Target, an MTH865 family protein from Haloarchaeobius: MDDDAVERELRAQLTAALESAEYPVADPFDLVPAIPGGPQTRFEVGEERYSAMELAVRLADYQSFPYESVDEVVDDVIAAMREEGLL

Starting nanobody: QVQLVESGGGSVQPGESLRLSCQASGRFDWLYSMAWYRQAPGKQRELVARIDFEDSTDYGDSAWGRFTISRDNTRNTVYLQMTSLNVEDTAVYYCNGRVVFFSRRGGALDYWGRGTQVTVSS

Predicted starting complex, target first:
Amino acid sequence: MDDDAVERELRAQLTAALESAEYPVADPFDLVPAIPGGPQTRFEVGEERYSAMELAVRLADYQSFPYESVDEVVDDVIAAMREEGLL
Amino acid sequence: QVQLVESGGGSVQPGESLRLSCQASGRFDWLYSMAWYRQAPGKQRELVARIDFEDSTDYGDSAWGRFTISRDNTRNTVYLQMTSLNVEDTAVYYCNGRVVFFSRRGGALDYWGRGTQVTVSS
Repeated sequence: MDDDAVERELRAQLTAALESAEYPVADPFDLVPAIPGGPQTRFEVGEERYSAMELAVRLADYQSFPYESVDEVVDDVIAAMREEGLL
Repeated sequence: QVQLVESGGGSVQPGESLRLSCQASGRFDWLYSMAWYRQAPGKQRELVARIDFEDSTDYGDSAWGRFTISRDNTRNTVYLQMTSLNVEDTAVYYCNGRVVFFSRRGGALDYWGRGTQVTVSS
């Protein structure tokens, strides 16, 4: 699976997980706990797999609230994962 | 958004045992850790024991060798088993829950219960 396909599939997974929040979101507690599958939700990144809890902990310092839409959140998560070497 | 309720406190004699319980409700499945702190009159609140989401434990000096923290398989209740109690263990014991996905100066948010009194006297 090439890098563009990995990111495209991850973006779809993140969107599905984060679209349930009520936008605009000004507070992480109104975003992260809204994930329907909870902290054990899995995100596939190539051959690697991360839980929502693992990503929440690793990416805690990359947040840029408020977010007006799910697309803004997902863009930031993707960028943060690249900075952390997870993508 | 997390509620913590302590129970199991009471009055005991030196040398006896007590088990404290802390039940979490609300969005407790996102707690990174749960812990017991205590505060005796005129003293600062101090860590007694902590357990994180991977079941790693950490104990304060006051608990060394006498107290054990554990978690229910359902992950909504944490216990403090106290043995060999002495008068210096008299305090209000507080349950703490910590969430770490906040970017609020230090990256954590703590929730506290109202506390349960433990009194050790002859």

The site is a mostly nonpolar surface. The target's helices supply P28, F29, V32 and P33 in one stretch and A52, M53, A56 and V57 in another, while its loops add I35, G38, P39, A60 and the polar D27, D61 and Q63. The binder meets it mainly through its three binding loops, CDR1 to CDR3. Numbering is sequential along each chain.

All structures and changes in binding described here are computed, not measured. Each design edits the current lead, the best design so far.

## Design 1

What does R27Y/F53Y do to the starting nanobody?

Prediction: The pair is predicted to stabilize the complex and becomes the current lead. In CDR1, Y27 gives up arginine's hydrogen bond to the backbone of target F29 but rests against both F29 and P33, plausible partners for an aromatic ring. In CDR2, Y53 keeps the contact with target M53. Neither edit can be credited alone.

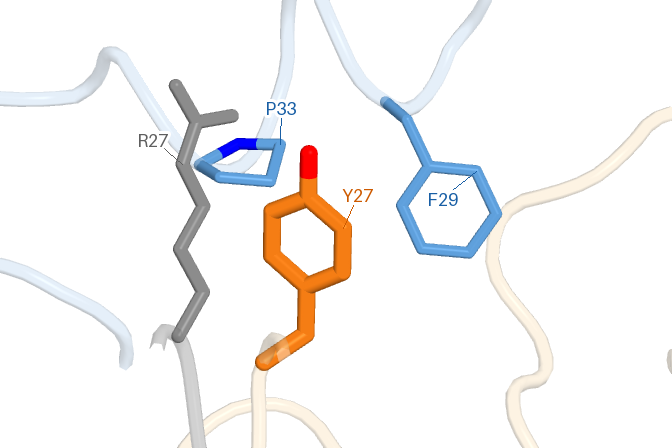
R27Y beside target F29 and P33, with the old side chain gray, the new one orange and target residues blue. Throughout, dashed lines are the polar contacts of just the one model drawn; the text goes by what most predictions agree on, which may be fewer bonds.

## Design 2

How does F101S in CDR3 affect binding?

Prediction: Predicted affinity decreases. Binder F101 lies against target P28, F29, V32, P33 and A56, and its backbone hydrogen-bonds to Q63. The serine variant cannot be placed reliably, probably because a small polar group leaves that nonpolar patch uncovered.

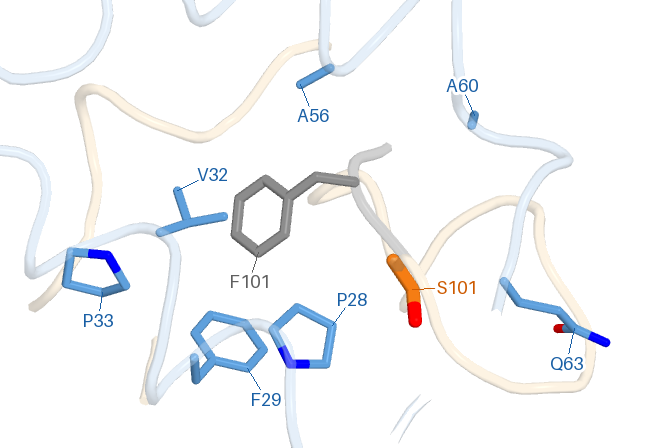
F101S with target P28, F29, V32, P33 and A56.

## Design 3

What follows from W30V/R104K?

Prediction: This design is predicted to bind far worse. W30 in CDR1 spans target V32, P33, I35, G38, P39, A52 and M53, whereas R104 in CDR3 only grazes target A60 and D61. No dependable binding arrangement emerges. Losing the broad tryptophan ring is the likelier cause, though the edits are not separated.

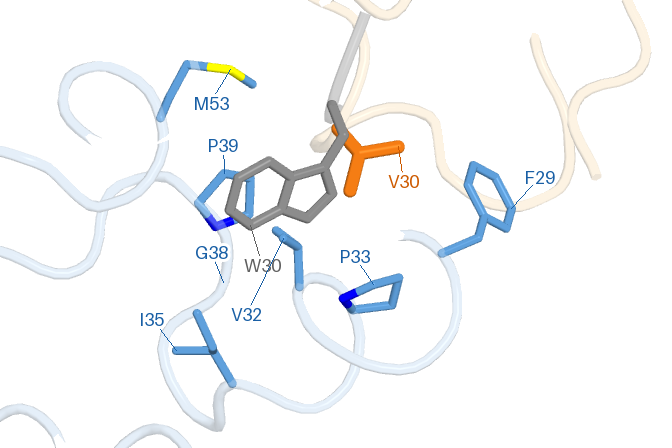
W30V with target V32, P33, I35, P39 and M53.

## Design 4

How does W30F/Y32M fare?

Prediction: It is predicted to destabilize the complex greatly. The edits shrink the ring at binder position 30 and remove the CDR1 tyrosine that touches target V57. The resulting geometry is uncertain, and either loss could contribute.

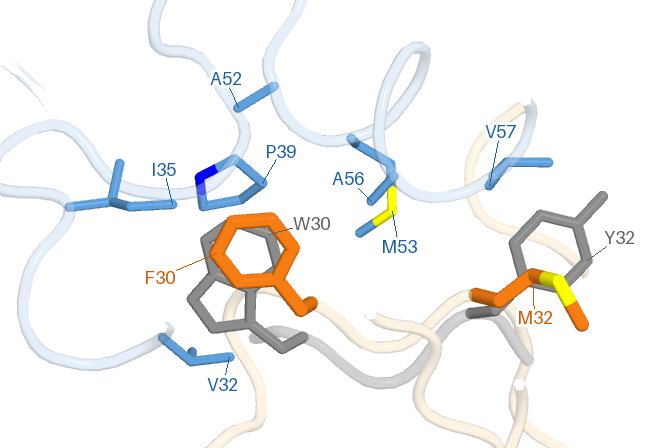
W30F/Y32M with target V32, P39, M53 and V57.

## Design 5

What is the effect of Y27R/F102E/R104G?

Prediction: Predicted affinity decreases sharply. The binder loses Y27 from target F29 and P33, and F102 in CDR3 from target P28 and F29, and has no reliable placement. Charged groups may suit this nonpolar patch poorly, and glycine at 104 may loosen the loop.

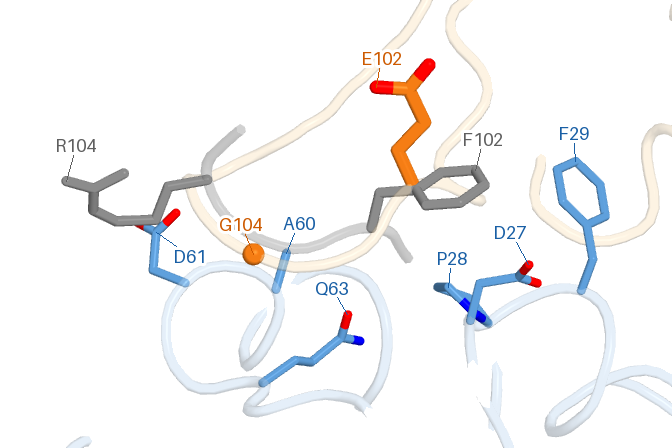
F102E/R104G with target P28, F29, A60 and D61.

## Design 6

What happens with W30L alone?

Prediction: The nanobody is predicted to bind much worse, and its position on the target is unresolved. Leucine is hydrophobic but presumably too small to bridge target V32, P39 and M53 as tryptophan does.

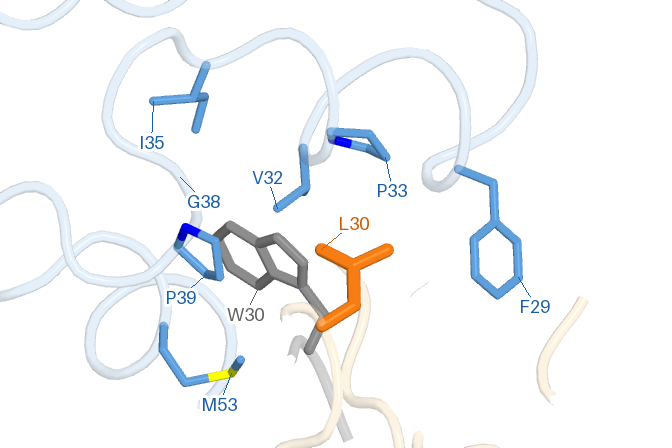
W30L with target V32, P33, G38, P39 and M53.

## Design 7

Does S103Q in CDR3 change binding?

Prediction: Predicted affinity is essentially unchanged, and the edit is not kept. Q103 retains the backbone hydrogen bond to target Q63, touches P28 and adds a hydrogen bond between its own backbone and that of target A60. Extra contacts need not bring a net gain.

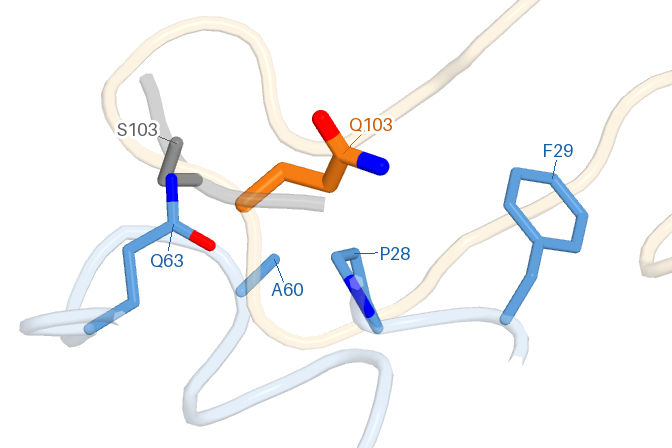
S103Q with target P28, F29, A60 and Q63.

## Design 8

What does V100P do in CDR3?

Prediction: Predicted affinity increases, making this the current lead. Valine touches target V57, while proline reaches both A56 and V57. Nearby, binder Y32 gains target M53, although F101 loses target A56 and F102 loses target P28. Proline restricts the backbone, so it may hold the loop in a shape that suits this helix.

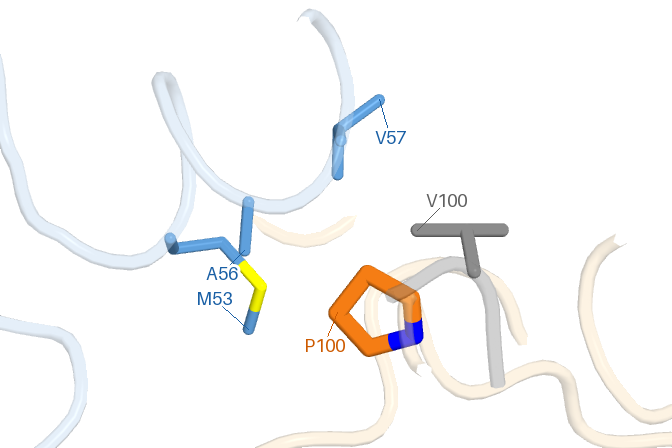
V100P with target M53, A56 and V57.

## Design 9

How does Y27M/F101I compare with the current lead?

Prediction: It is predicted to bind worse. Binder M27 preserves the contacts with target F29 and P33, but I101 leaves target F29, V32 and P33 and merely brushes A60 and Q63. Binder W30 also trades target P33 for I35. The contacts point to the missing ring at 101, without isolating it.

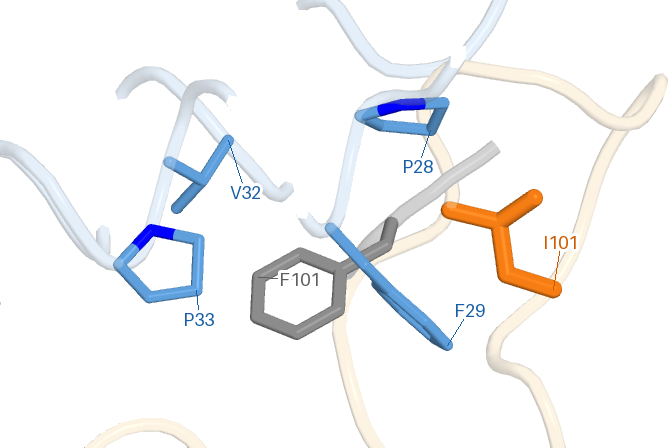
F101I with target P28, F29, V32 and P33.

## Design 10

What comes of W30M/Y53V?

Prediction: The pair is predicted to destabilize the complex severely. Both replaced rings lie against target M53, and without them no trustworthy bound structure is found. The smaller side chains probably cover too little of this surface.

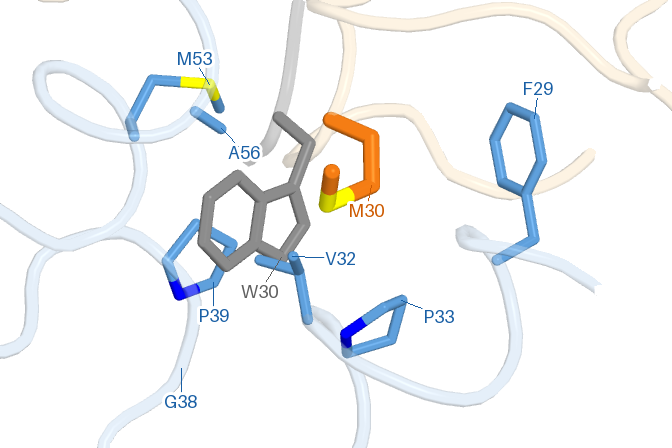
W30M with target V32, P33, G38, P39 and M53.

## Design 11

And what about W30M/L109R?

Prediction: Predicted affinity decreases. Binder M30 contacts target F29, V32 and P33 but lacks tryptophan's reach to G38, P39, A52 and M53, and binder F101 loses target P33. In CDR3, position 109 goes from no stable contact to skimming target A60. New hydrogen bonds from binder S103, R104 and R105 to target D27 apparently do not make up the difference.

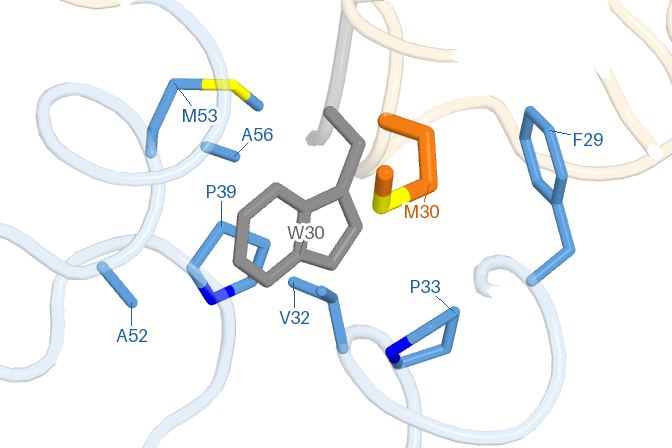
W30M with target F29, V32, P33, A52 and M53.

## Design 12

What does W30F do by itself?

Prediction: Predicted affinity decreases steeply, and the binding geometry is uncertain. Aromatic character alone seems insufficient: phenylalanine's single ring probably cannot fill the space that tryptophan occupies among target V32, P39 and M53.

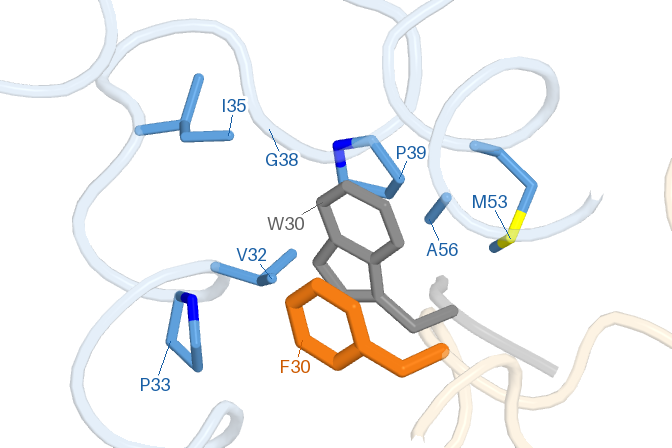
W30F with target V32, P33, P39 and M53.

## Design 13

How does the complex respond to Y53I/F101A?

Prediction: The edits are predicted to destabilize it strongly. They take one ring away from target M53 and another from F29, V32 and P33, leaving no credible placement. This agrees with the other replacements of binder F101, though Y53I may add to the cost.

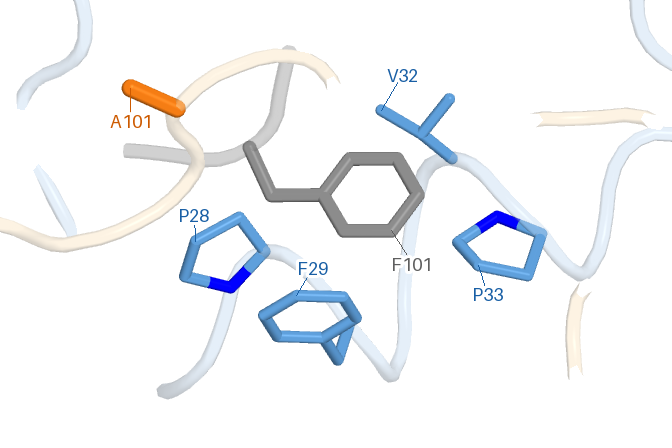
F101A with target P28, F29, V32 and P33.

## Design 14

Where does Y32L/Y53E leave binding?

Prediction: The design is predicted to bind worse. Binder L32 still meets target M53 and V57, but E53 nearly loses target M53. New contacts from binder P100 to target M53 and from S103 to target D27 do not compensate. Glutamate may be a poor partner for methionine, especially near the target's acidic E54, but Y32L could also matter.

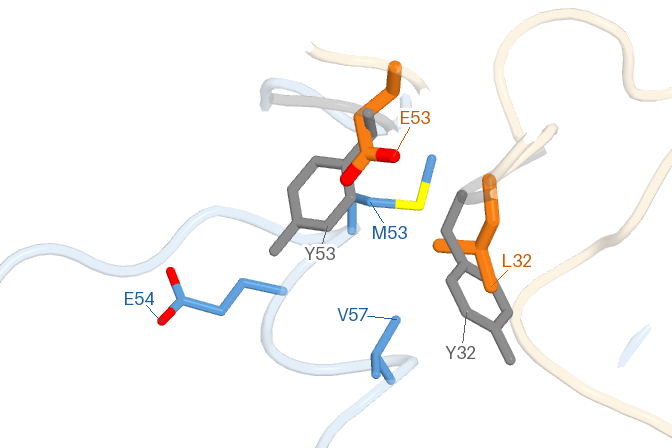
Y32L/Y53E with target M53, E54 and V57.

## Design 15

What results from D29E/F102N/R105S?

Prediction: This design is predicted to bind better and becomes the current lead. In CDR1, E29 touches target P39 just as aspartate does. Binder F102, by now against target A60 and Q63, gives way to an asparagine that only grazes P28. Binder position 105 has no lasting contact before or after. These contacts do not explain the gain.

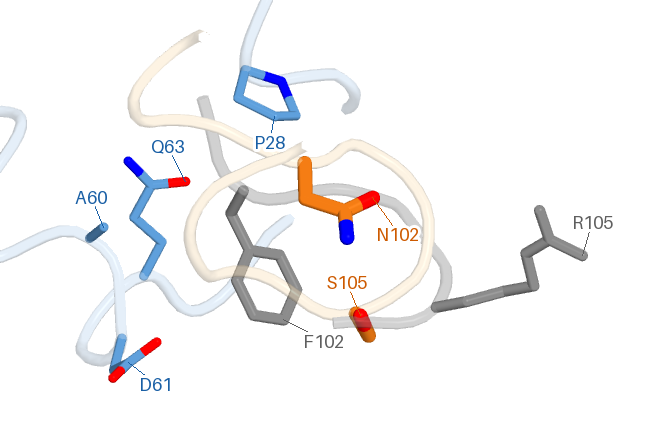
F102N/R105S with target P28, A60, D61 and Q63.

## Design 16

What does V99G in CDR3 do?

Prediction: It is predicted to destabilize the complex greatly. Valine and glycine both hardly reach target F29, but other contacts shift. Binder W30 and F101 lose target P33 while gaining I35 and A56, respectively, and Y32 loses target M53. Valine may support a loop shape that flexible glycine cannot hold.

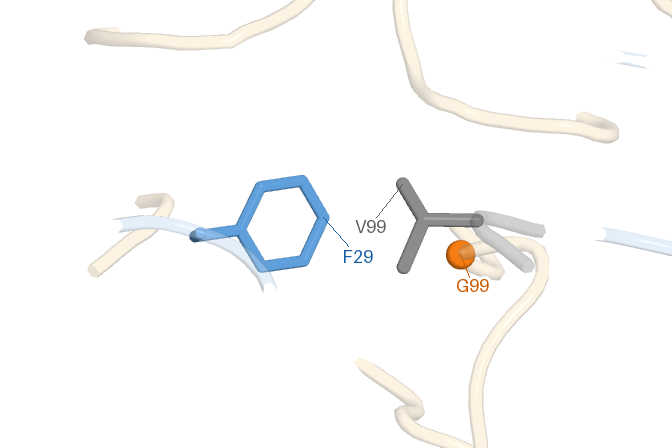
V99G with target F29.

## What this target wants

The best design overall is Design 15, which carries R27Y/D29E/F53Y/V100P/F102N/R105S. It is predicted to bind far better than the starting nanobody, and its interface is modelled with confidence.

Final sequence: QVQLVESGGGSVQPGESLRLSCQASGYFEWLYSMAWYRQAPGKQRELVARIDYEDSTDYGDSAWGRFTISRDNTRNTVYLQMTSLNVEDTAVYYCNGRVPFNSRSGGALDYWGRGTQVTVSS

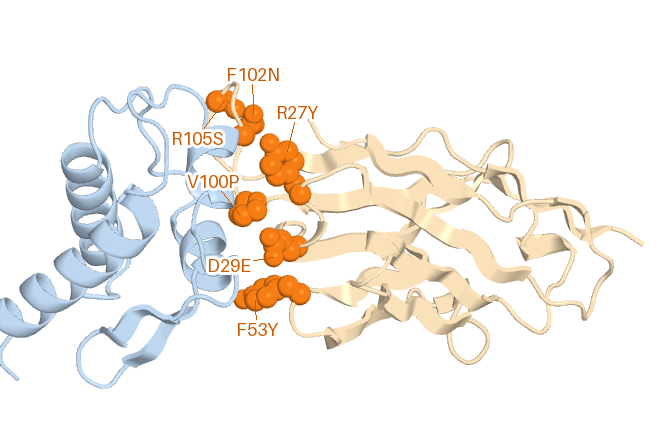
The final complex, with the target pale blue, the binder pale orange and side chains that differ from the start as orange spheres.

The predictions favor broad aromatic side chains on this nonpolar site. Binder W30 bridges target V32, P33, P39 and M53, and neither leucine nor phenylalanine substitutes for it. Binder F101 covers target P28, F29, V32 and P33, and every design replacing it is predicted to bind worse.

Around these anchors, the predictions favor proline at 100 against target A56 and V57. They also favor tyrosines at 27, against target F29 and P33, and at 32 and 53, against target M53, although these positions are only ever edited alongside others. Position 102 can do without a ring, at least as asparagine accompanied by E29 and S105.

The predictions argue against shrinking W30 or F101, against glycine at 99 and, more tentatively, against charged side chains at 27, 53 or 102. New hydrogen bonds at the polar edge do not appear to replace good coverage of the nonpolar center.